Student: The site has a tryptophan in one of its loops, near hydrophobic residues and acidic side chains. What protein is this, and what binder do we start with?

Tutor: The target is UPF0102 protein ENI06_12515 from Spirochaetales, and the binder is a nanobody. Every structure and binding outcome here is a prediction, with nothing measured.

Student: Here is the target sequence: MNRKGREGEAAAVKYLERNGYKVVERNFHCRRGEVDIIVRKNEELVFVEVKNWDALTIDSIEHSLNSLKKQRIIGTANYFIHCHPELKESRIRFDLIFIHGELSEIDHIENAFNGVN

And here is the starting nanobody: QVQLQESGGGLVQAGESLRLSCAASGGTFGILNLGWFRQAPGKEREFVASISRNGNTKYAMDFVKGRFTISRDNSKNTLYLQMNSLKPEDTAVYYCAAAYLSRGLYNEEDYHYWGQGTQVTVSS

This is the structural model for those sequences.
């Protein structure tokens, strides 16, 4: 992850913490894919993808959004829960965060991809 | 790649109603912010209404307030514009547009994807 991606992720983490989320994991990787931030709030386990709009082209963002929807984030979330059986009863949510305006602006999209069910 | 296609335009008489539709494909509709613009002959394209991914709506203040309603149906990947009490000055090509970022949404440059437009003609 380059410097702009790390800065975007850090901004997203601060935003999520301000809004009552507790960070469970960052930059989780497995064979099926990766997830930028995993947070928890109110019995929900939220898998968050962060896109720094100022660091990416529109075509690159579209490509990563399509691949996110299909299988990567669902498979990654399932593997994460398999590794953390204490979380198996959590309600699962997939969110997207766009960072823009030189890290000053955040679009938080809850349930950006309909869940694993 | 997101693709947008308007439909529902046509010729109507003043005072009548018309509903425009905009079908979206090739992307994730639920994360898009959407808008309607129009362009009358010889004029600049102008903002009509927008609806964010969260359902928040905005309207051009001067000429559409109370007569036009923007809505979306995420299960059908479709944006709508209900136009009531149509007037001859509403005659224009109407365009739907889509954007990923929710800030602004009043200006053409806020939007990344555009439909081809549908003609609405209101006779007196």
């Amino acid at each position: 992850m380059n410097r702009k991606g790390r800065e975007g992720e850090a901004a997203a983490v601060k935003y999520l913490e301000r809004n009552g989320y507790k960070v469970v994991e960052r930059n989780f990787h497995c064979r099926r894919g990766e997830v930028d931030i995993i947070v928890r709030k109110n019995e929900e386990l939220v898998f968050v993808e962060v896109k720094n709009w100022d660091a990416l082209t529109i075509d690159s963002i579209e490509h990563s959004l399509n691949s996110l929807k299909k299988q990567r984030i669902i498979g990654t979330a399932n593997y994460f829960i398999h590794c953390h059986p204490e979380l198996k009863e959590s309600r699962i949510r997939f969110d997207l965060i766009f960072i823009h305006g030189e890290l000053s602006e955040i679009d938080h999209i809850e349930n950006a991809f309909n869940g694993v069910n | 790649q997101v693709q947008l296609q308007e439909s529902g335009g046509g010729l109507v008489q003043a005072g009548e109603s018309l509903r425009l539709s905009c079908a979206a494909s090739g992307g994730t509709f639920g994360i898009l912010n959407l808008g309607w613009f129009r362009q009358a002959p010889g004029k600049e394209r102008e903002f009509v209404a927008s609806i964010s991914r969260n359902g928040n709506t905005k309207y051009a203040m001067d000429f559409v307030k109370g007569r036009f309603t923007i809505s979306r149906d995420n299960s059908k990947n479709t944006l709508y514009l209900q136009m009531n009490s149509l007037k001859p000055e509403d005659t224009a090509v109407y365009y739907c547009a889509a954007a990923y970022l929710s800030r602004g949404l009043y200006n053409e440059e806020d939007y990344h994807y555009w439909g081809q437009g549908t003609q609405v003609t209101v006779s007196s």

Numbering runs sequentially along each chain, without an antibody scheme. What does the first step, Leu101Ser, do?

Tutor: Predicted binding is far weaker, so the starting design stays. The binder's Leu101, in CDR3, lies against that tryptophan, Trp53, and the target's Phe98 and His100. With serine, no reliable pose emerges. A small polar side chain probably cannot cover these rings.

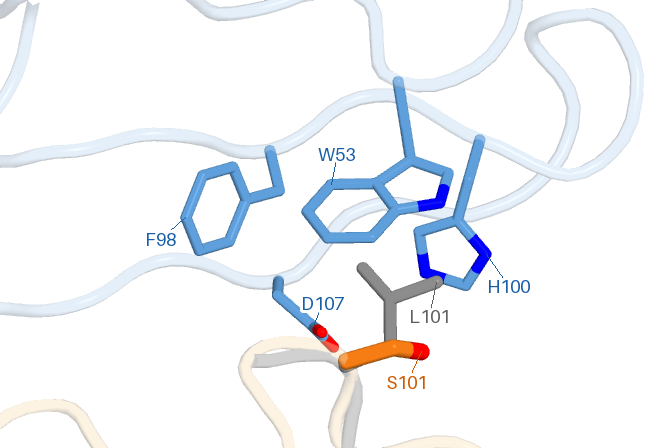
Leu101Ser is laid onto the earlier pose near target Trp53, Phe98 and His100, with the old side chain gray, the new one orange and target residues blue. Each close-up shows one of several predicted models, with close polar atoms joined by dashes; the description keeps to bonds found in a majority of the models.

Student: What about its neighbor, with Ser102Gly?

Tutor: It ranks far lower and is dropped. Ser102 hydrogen-bonds to the target's Asp107 through both backbone and side chain. Glycine removes the hydroxyl and makes the loop more flexible, and either could explain why the complex can no longer be modelled with confidence.

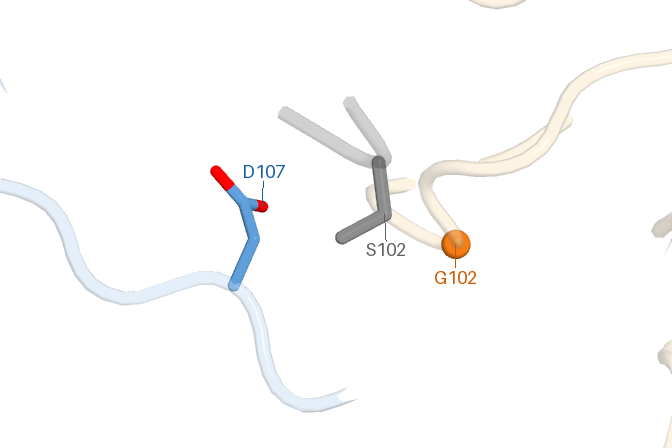
Ser102Gly is shown beside target Asp107.

Student: And Thr28Met, in CDR1?

Tutor: Predicted affinity rises, making this the best design so far. Threonine only grazes the target's Ala112, whereas the longer methionine reaches Phe113 and Val116, plausibly burying more hydrophobic surface. The backbone of the binder's Gln1 and Val2 also gains hydrogen bonding to target Glu62, though binder Tyr100 leaves target Ile58.

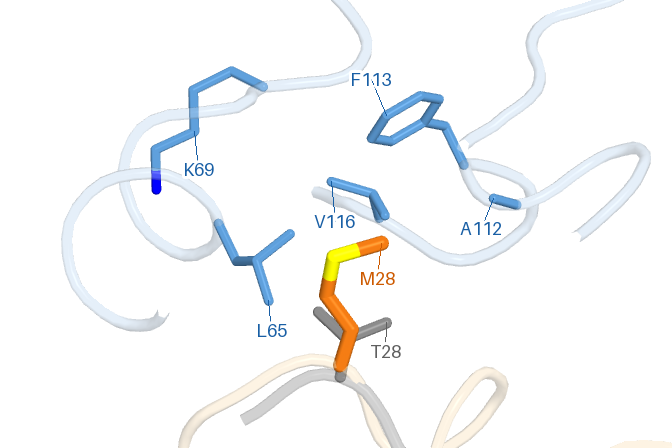
Thr28Met is shown with target Leu65, Ala112, Phe113 and Val116.

Student: How does Gly27Ser/Met28Phe/Tyr113Asn compare with that?

Tutor: It ranks about level, so we keep the Met28 design. Phe28 rests on the target's Leu65, Leu68 and Phe113, while Ser27 has no lasting contact. In CDR3, Asn113 gives up the tyrosine's packing on target Ile58 and hydrogen bond to Glu62, but the binder's Tyr100 picks up both. Gains and losses may cancel.

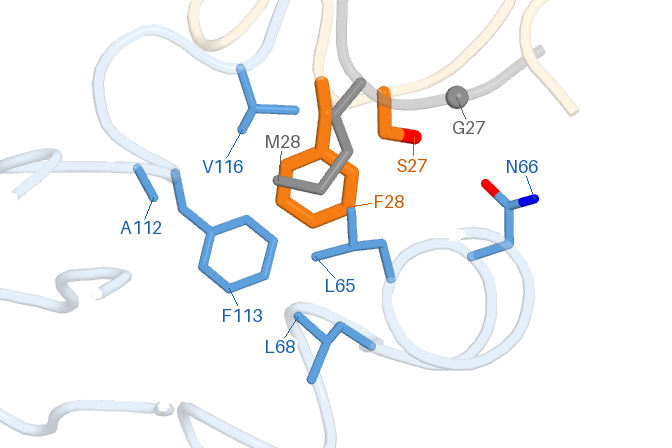
Met28Phe and Gly27Ser are shown near target Leu65, Asn66, Leu68 and Phe113.

Student: What happens with Met28Thr/Lys58Leu/Ala99Ser?

Tutor: Computed binding goes down sharply, with no dependable pose, and none of it is kept. Met28 was covering target Phe113 and Val116, while the binder's Lys58 and Ala99 had no stable contacts. Losing methionine may contribute, but the starting design docks with threonine there, so the contacts don't explain a fall this large.

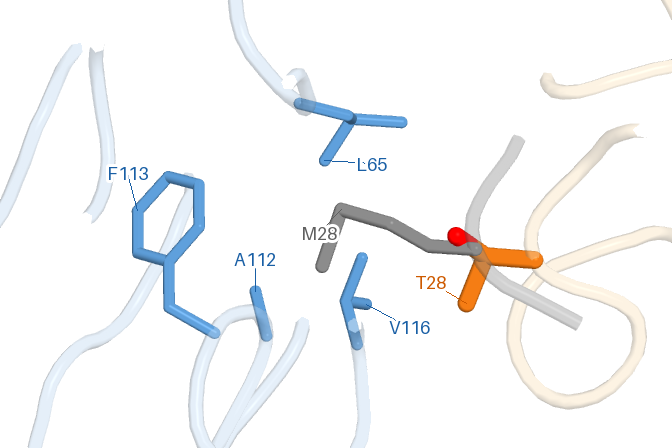
Met28Thr is shown near target Leu65, Phe113 and Val116.

Student: And Met28Phe/Leu101Val/Arg103Glu?

Tutor: This comes out far behind in the prediction and is set aside. There is no trustworthy pose, so we can only reason from the earlier one. Valine shortens the side chain lying on target Trp53, and glutamate puts a negative charge where CDR3's Arg103 formed a salt bridge with target Glu105. Both are suspects, more than Phe28, which was tolerated in another combination.

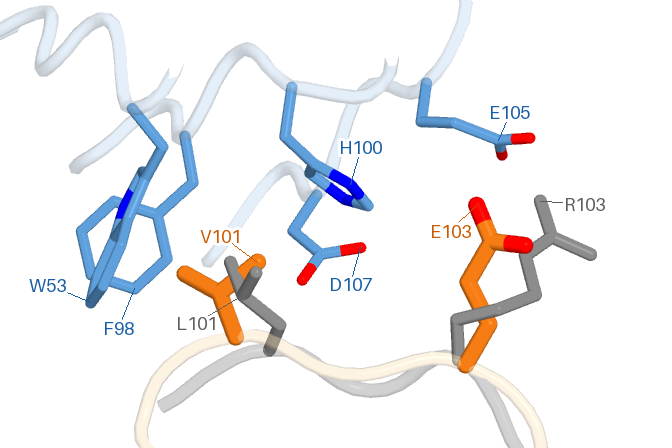
Leu101Val and Arg103Glu are laid onto the earlier pose near target Trp53, Phe98, His100 and Glu105.

Student: What comes of Arg53Lys/Tyr100Phe/Tyr113Asp?

Tutor: Predicted affinity falls steeply, the pose becomes uncertain, and the Met28 design stays. The binder's Arg53, in CDR2, was resting on target Ile109, and its Tyr100 on target Trp53, Leu65 and Phe98. Those two substitutions are conservative, whereas Asp113 brings an acid to a position facing target Glu62. Repulsion is plausible, but this step cannot single it out.

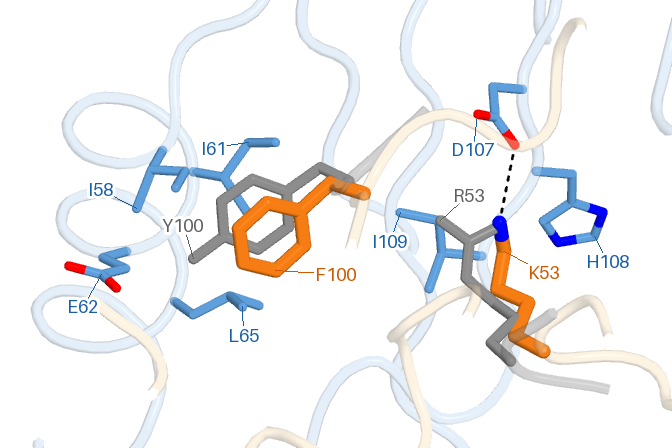
Tyr100Phe and Arg53Lys are shown near target Ile58, Glu62, Leu65, Asp107 and Ile109.

Student: What does Tyr113Arg do alone?

Tutor: It ranks higher and becomes the best design so far. The tyrosine lay against target Ile58 and Glu62, hydrogen-bonding to the latter. Arginine forms salt bridges with Asp59 and Glu62, so a long, positive side chain seems to suit this acidic helix. The binder's Tyr100 also gains a hydrogen bond to Glu62.

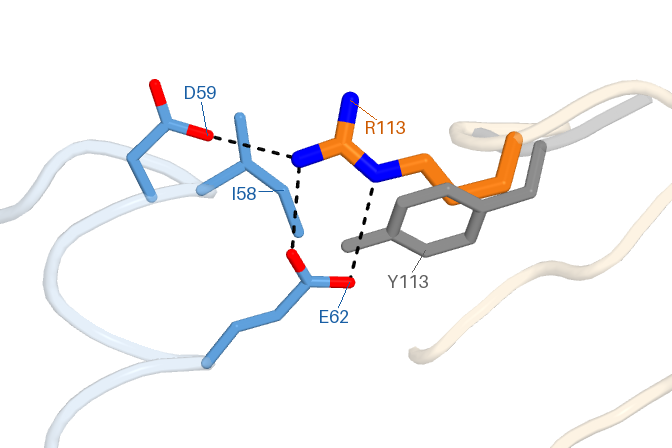
Tyr113Arg is shown with target Ile58, Asp59 and Glu62.

Student: Next is Met28Asn/Gly30Asn/Arg113Tyr.

Tutor: Predicted binding is much weaker, so Met28 and Arg113 stay. Asn28 hydrogen-bonds to the target backbone at Ala112, and Asn30 does so at Asn114. However, methionine's contact with target Leu65 and Phe113 disappears, as do arginine's salt bridges. The new hydrogen bonds apparently fail to compensate, perhaps because they merely replace bonds to water.

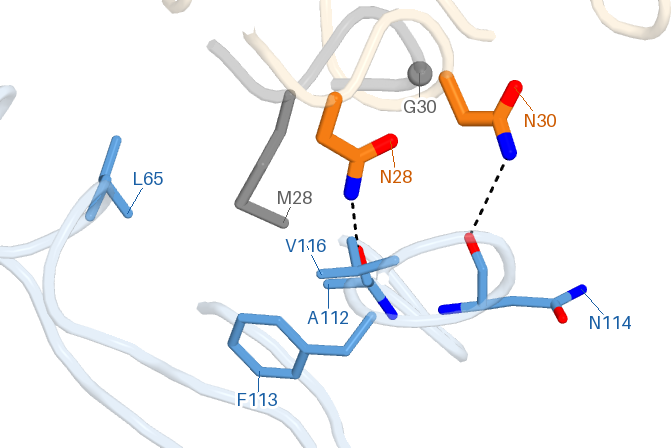
Met28Asn and Gly30Asn are shown near target Leu65, Ala112, Phe113 and Asn114.

Student: How does Ala99Ser/Leu101Phe/Asp110Arg fare?

Tutor: Computed binding goes up, and all three mutations enter the best design so far. In CDR3, Arg110 forms a salt bridge with target Glu105, where aspartate had no lasting partner. Phe101 keeps contact with target Trp53 and His100 but leaves Phe98, which the binder's Ile31 now touches. Binder Arg53 also pairs with target Asp107, while Ser99 stays clear of the interface. The charge reversal is an appealing explanation, but the credit belongs to the set.

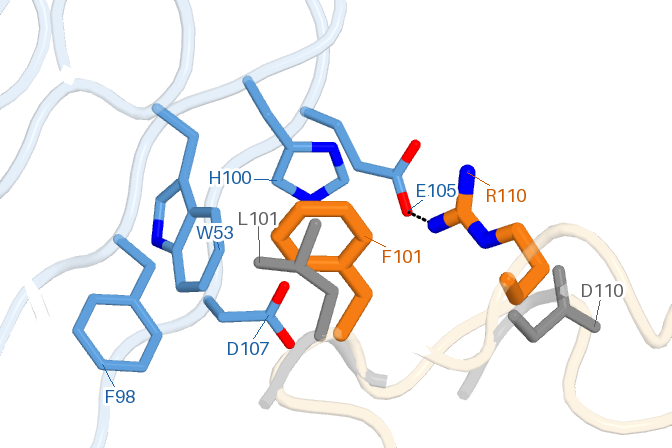
Leu101Phe and Asp110Arg are shown with target Trp53, Phe98, His100 and Glu105.

Student: And Met28Asn/Phe101Leu/Arg110Asp?

Tutor: That ranks lower and is not kept. Leu101 regains target Phe98, but the binder's salt bridges to Glu105 from position 110 and to Asp107 from Arg53 vanish. Asn28 again trades hydrophobic packing for a hydrogen bond to the target backbone at Ala112. Any of these losses could contribute.

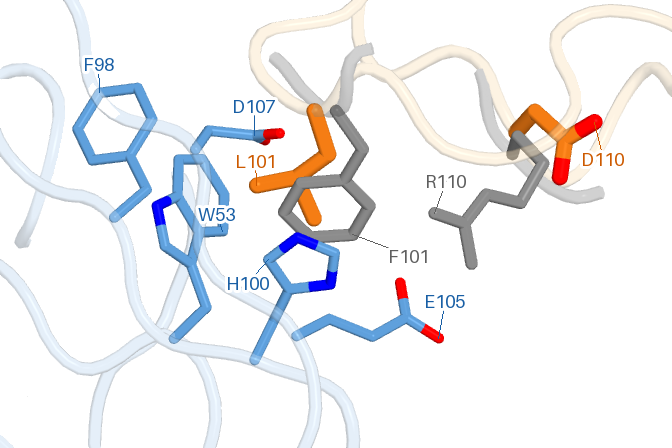
Phe101Leu and Arg110Asp are shown with target Trp53, Phe98, His100 and Glu105.

Student: What about Phe101Leu/Ser102Asp/Arg113Tyr?

Tutor: Predicted affinity falls a long way, leaving the best design so far unchanged. Leu101 still meets target Trp53 and His100. Asp102, though, replaces serine's hydrogen bonds with a negative charge close to target Asp107, and Tyr113 cannot form the salt bridges to Asp59 and Glu62. Repulsion and lost charge pairing probably add up.

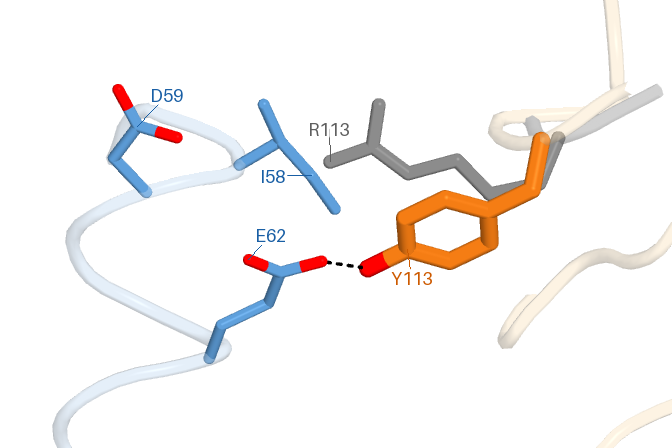
Arg113Tyr is shown with target Ile58, Asp59 and Glu62.

Student: What does Tyr100Ile do?

Tutor: It comes out well behind in the prediction, a large loss, so tyrosine stays. The binder's Tyr100 spans target Trp53, Ile58, Glu62 and Phe98, and hydrogen-bonds to Glu62. Isoleucine retains only Phe98. The pose shifts, and binder Met28 comes off target Leu65 and Phe113. This suggests that tyrosine helps seat the whole nanobody, which hydrophobicity alone cannot do.

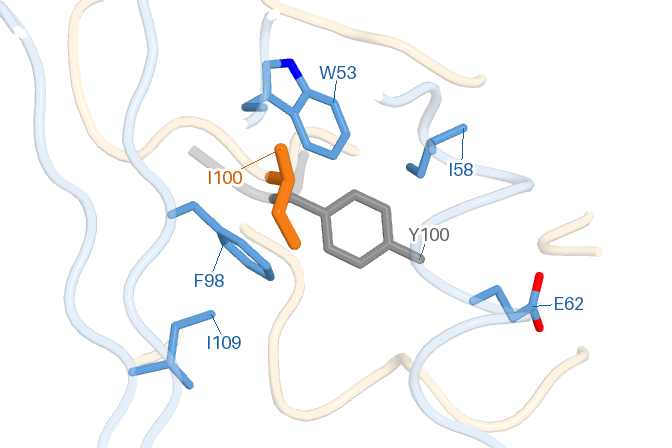
Tyr100Ile is shown with target Trp53, Ile58, Glu62 and Phe98.

Student: And Lys58Leu by itself?

Tutor: Predicted binding is essentially unchanged, and lysine is retained. Neither side chain at this CDR2 position stays in touch with the target, which probably explains the indifference.

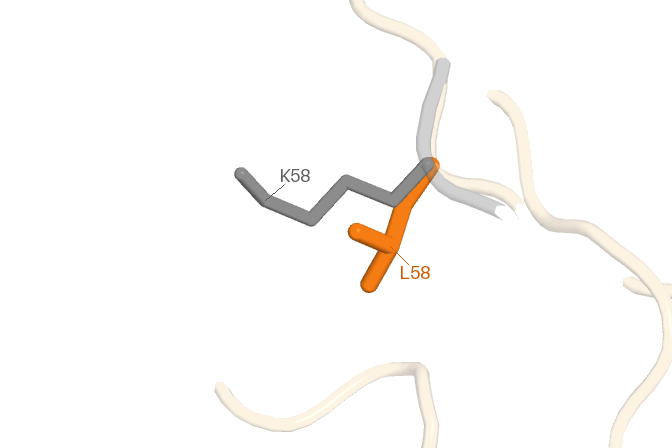
Lys58Leu is shown with no target residue near enough to draw.

Student: How about Arg103Phe?

Tutor: Computed binding goes down, so we keep arginine. Arg103 lies against target Glu105, whereas phenylalanine only brushes Ile106. Even without a salt bridge in this pose, a flexible positive side chain seems better suited to that acidic neighborhood than a nonpolar ring.

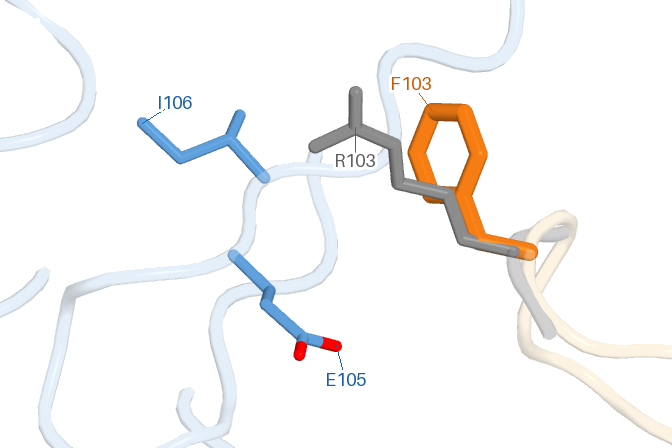
Arg103Phe is shown near target Glu105 and Ile106.

Student: What happens with Arg113Tyr on its own?

Tutor: The design ranks lower, and Arg113 stays. Tyrosine still touches target Ile58 and hydrogen-bonds to Glu62, but the salt bridges to Asp59 and Glu62 are gone, as is binder Val2's contact with Glu62. Arginine has now beaten tyrosine as a single mutation in two backgrounds, which supports charge pairing as the reason.

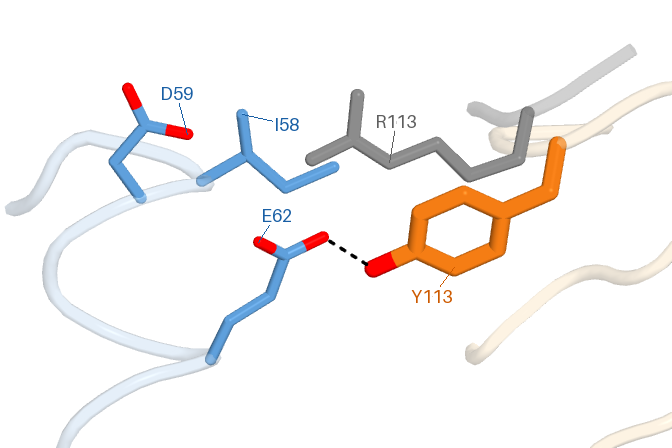
Arg113Tyr is shown beside target Ile58, Asp59 and Glu62.

Student: And Leu34Met, in CDR1?

Tutor: Predicted affinity holds about steady, and the mutation is not carried forward. Neither residue makes a lasting target contact, and the exchange preserves hydrophobic character.

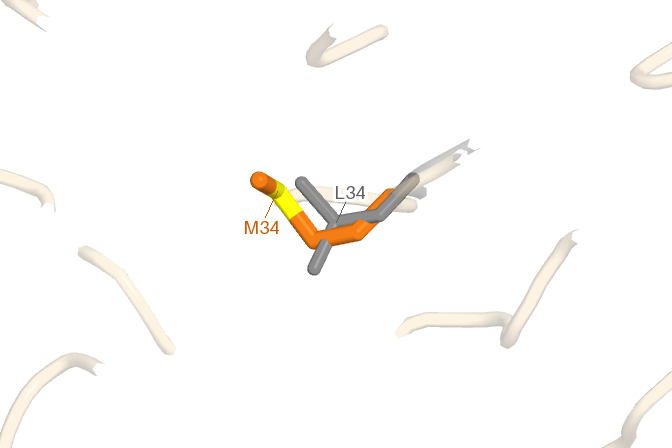
Leu34Met is shown with no target residue within drawing range.

Student: What about Phe101Trp?

Tutor: The two rank about the same, so phenylalanine stays. The binder's new tryptophan meets the same partners, target Trp53 and His100. There seems to be room for the larger ring, but no clear reward.

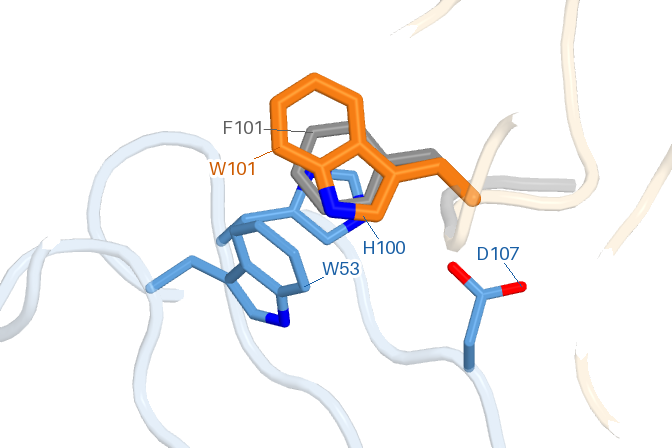
Phe101Trp is shown with target Trp53, His100 and Asp107.

Student: Which design is best overall?

Tutor: The one carrying Thr28Met/Ala99Ser/Leu101Phe/Asp110Arg/Tyr113Arg. Its predicted binding is far stronger than the starting design's, and its interface is modelled with confidence.

Its sequence is: QVQLQESGGGLVQAGESLRLSCAASGGMFGILNLGWFRQAPGKEREFVASISRNGNTKYAMDFVKGRFTISRDNSKNTLYLQMNSLKPEDTAVYYCAASYFSRGLYNEERYHRWGQGTQVTVSS

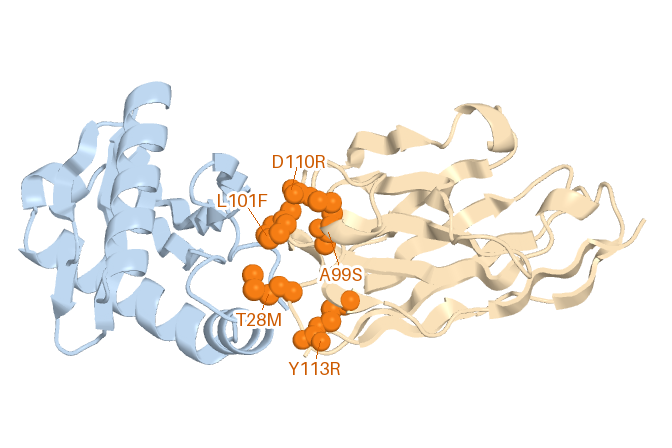
The whole final complex is shown with the target pale blue, the binder pale orange and side chains that differ from the start as orange spheres.

Student: So what does this target want from a binder?

Tutor: The predictions favor large side chains over the hydrophobic center, with positive charges around it. Binder position 100 favors tyrosine, reaching across target Trp53, Ile58 and Phe98 and bonding to Glu62. Position 101 needs a sizeable hydrophobic residue against target Trp53 and His100, with leucine, phenylalanine and tryptophan all accommodated. Position 28 favors a long hydrophobic side chain such as methionine near target Leu65, Phe113 and Val116. The binder's Ile31 and His112 add packing, though neither is varied here.

For the acidic residues, the predictions favor binder Ser102 hydrogen-bonding to target Asp107, Arg113 facing Asp59 and Glu62, and Arg103 beside Glu105. Binder Arg110 and Arg53 pair with Glu105 and Asp107 respectively, although their individual contributions are not isolated.

They disfavor serine at binder position 101, glycine at 102, isoleucine at 100 and phenylalanine at 103. On evidence from combined mutations, they also argue against placing acids opposite the target's acids, or trading hydrophobic packing at position 28 for a hydrogen bond.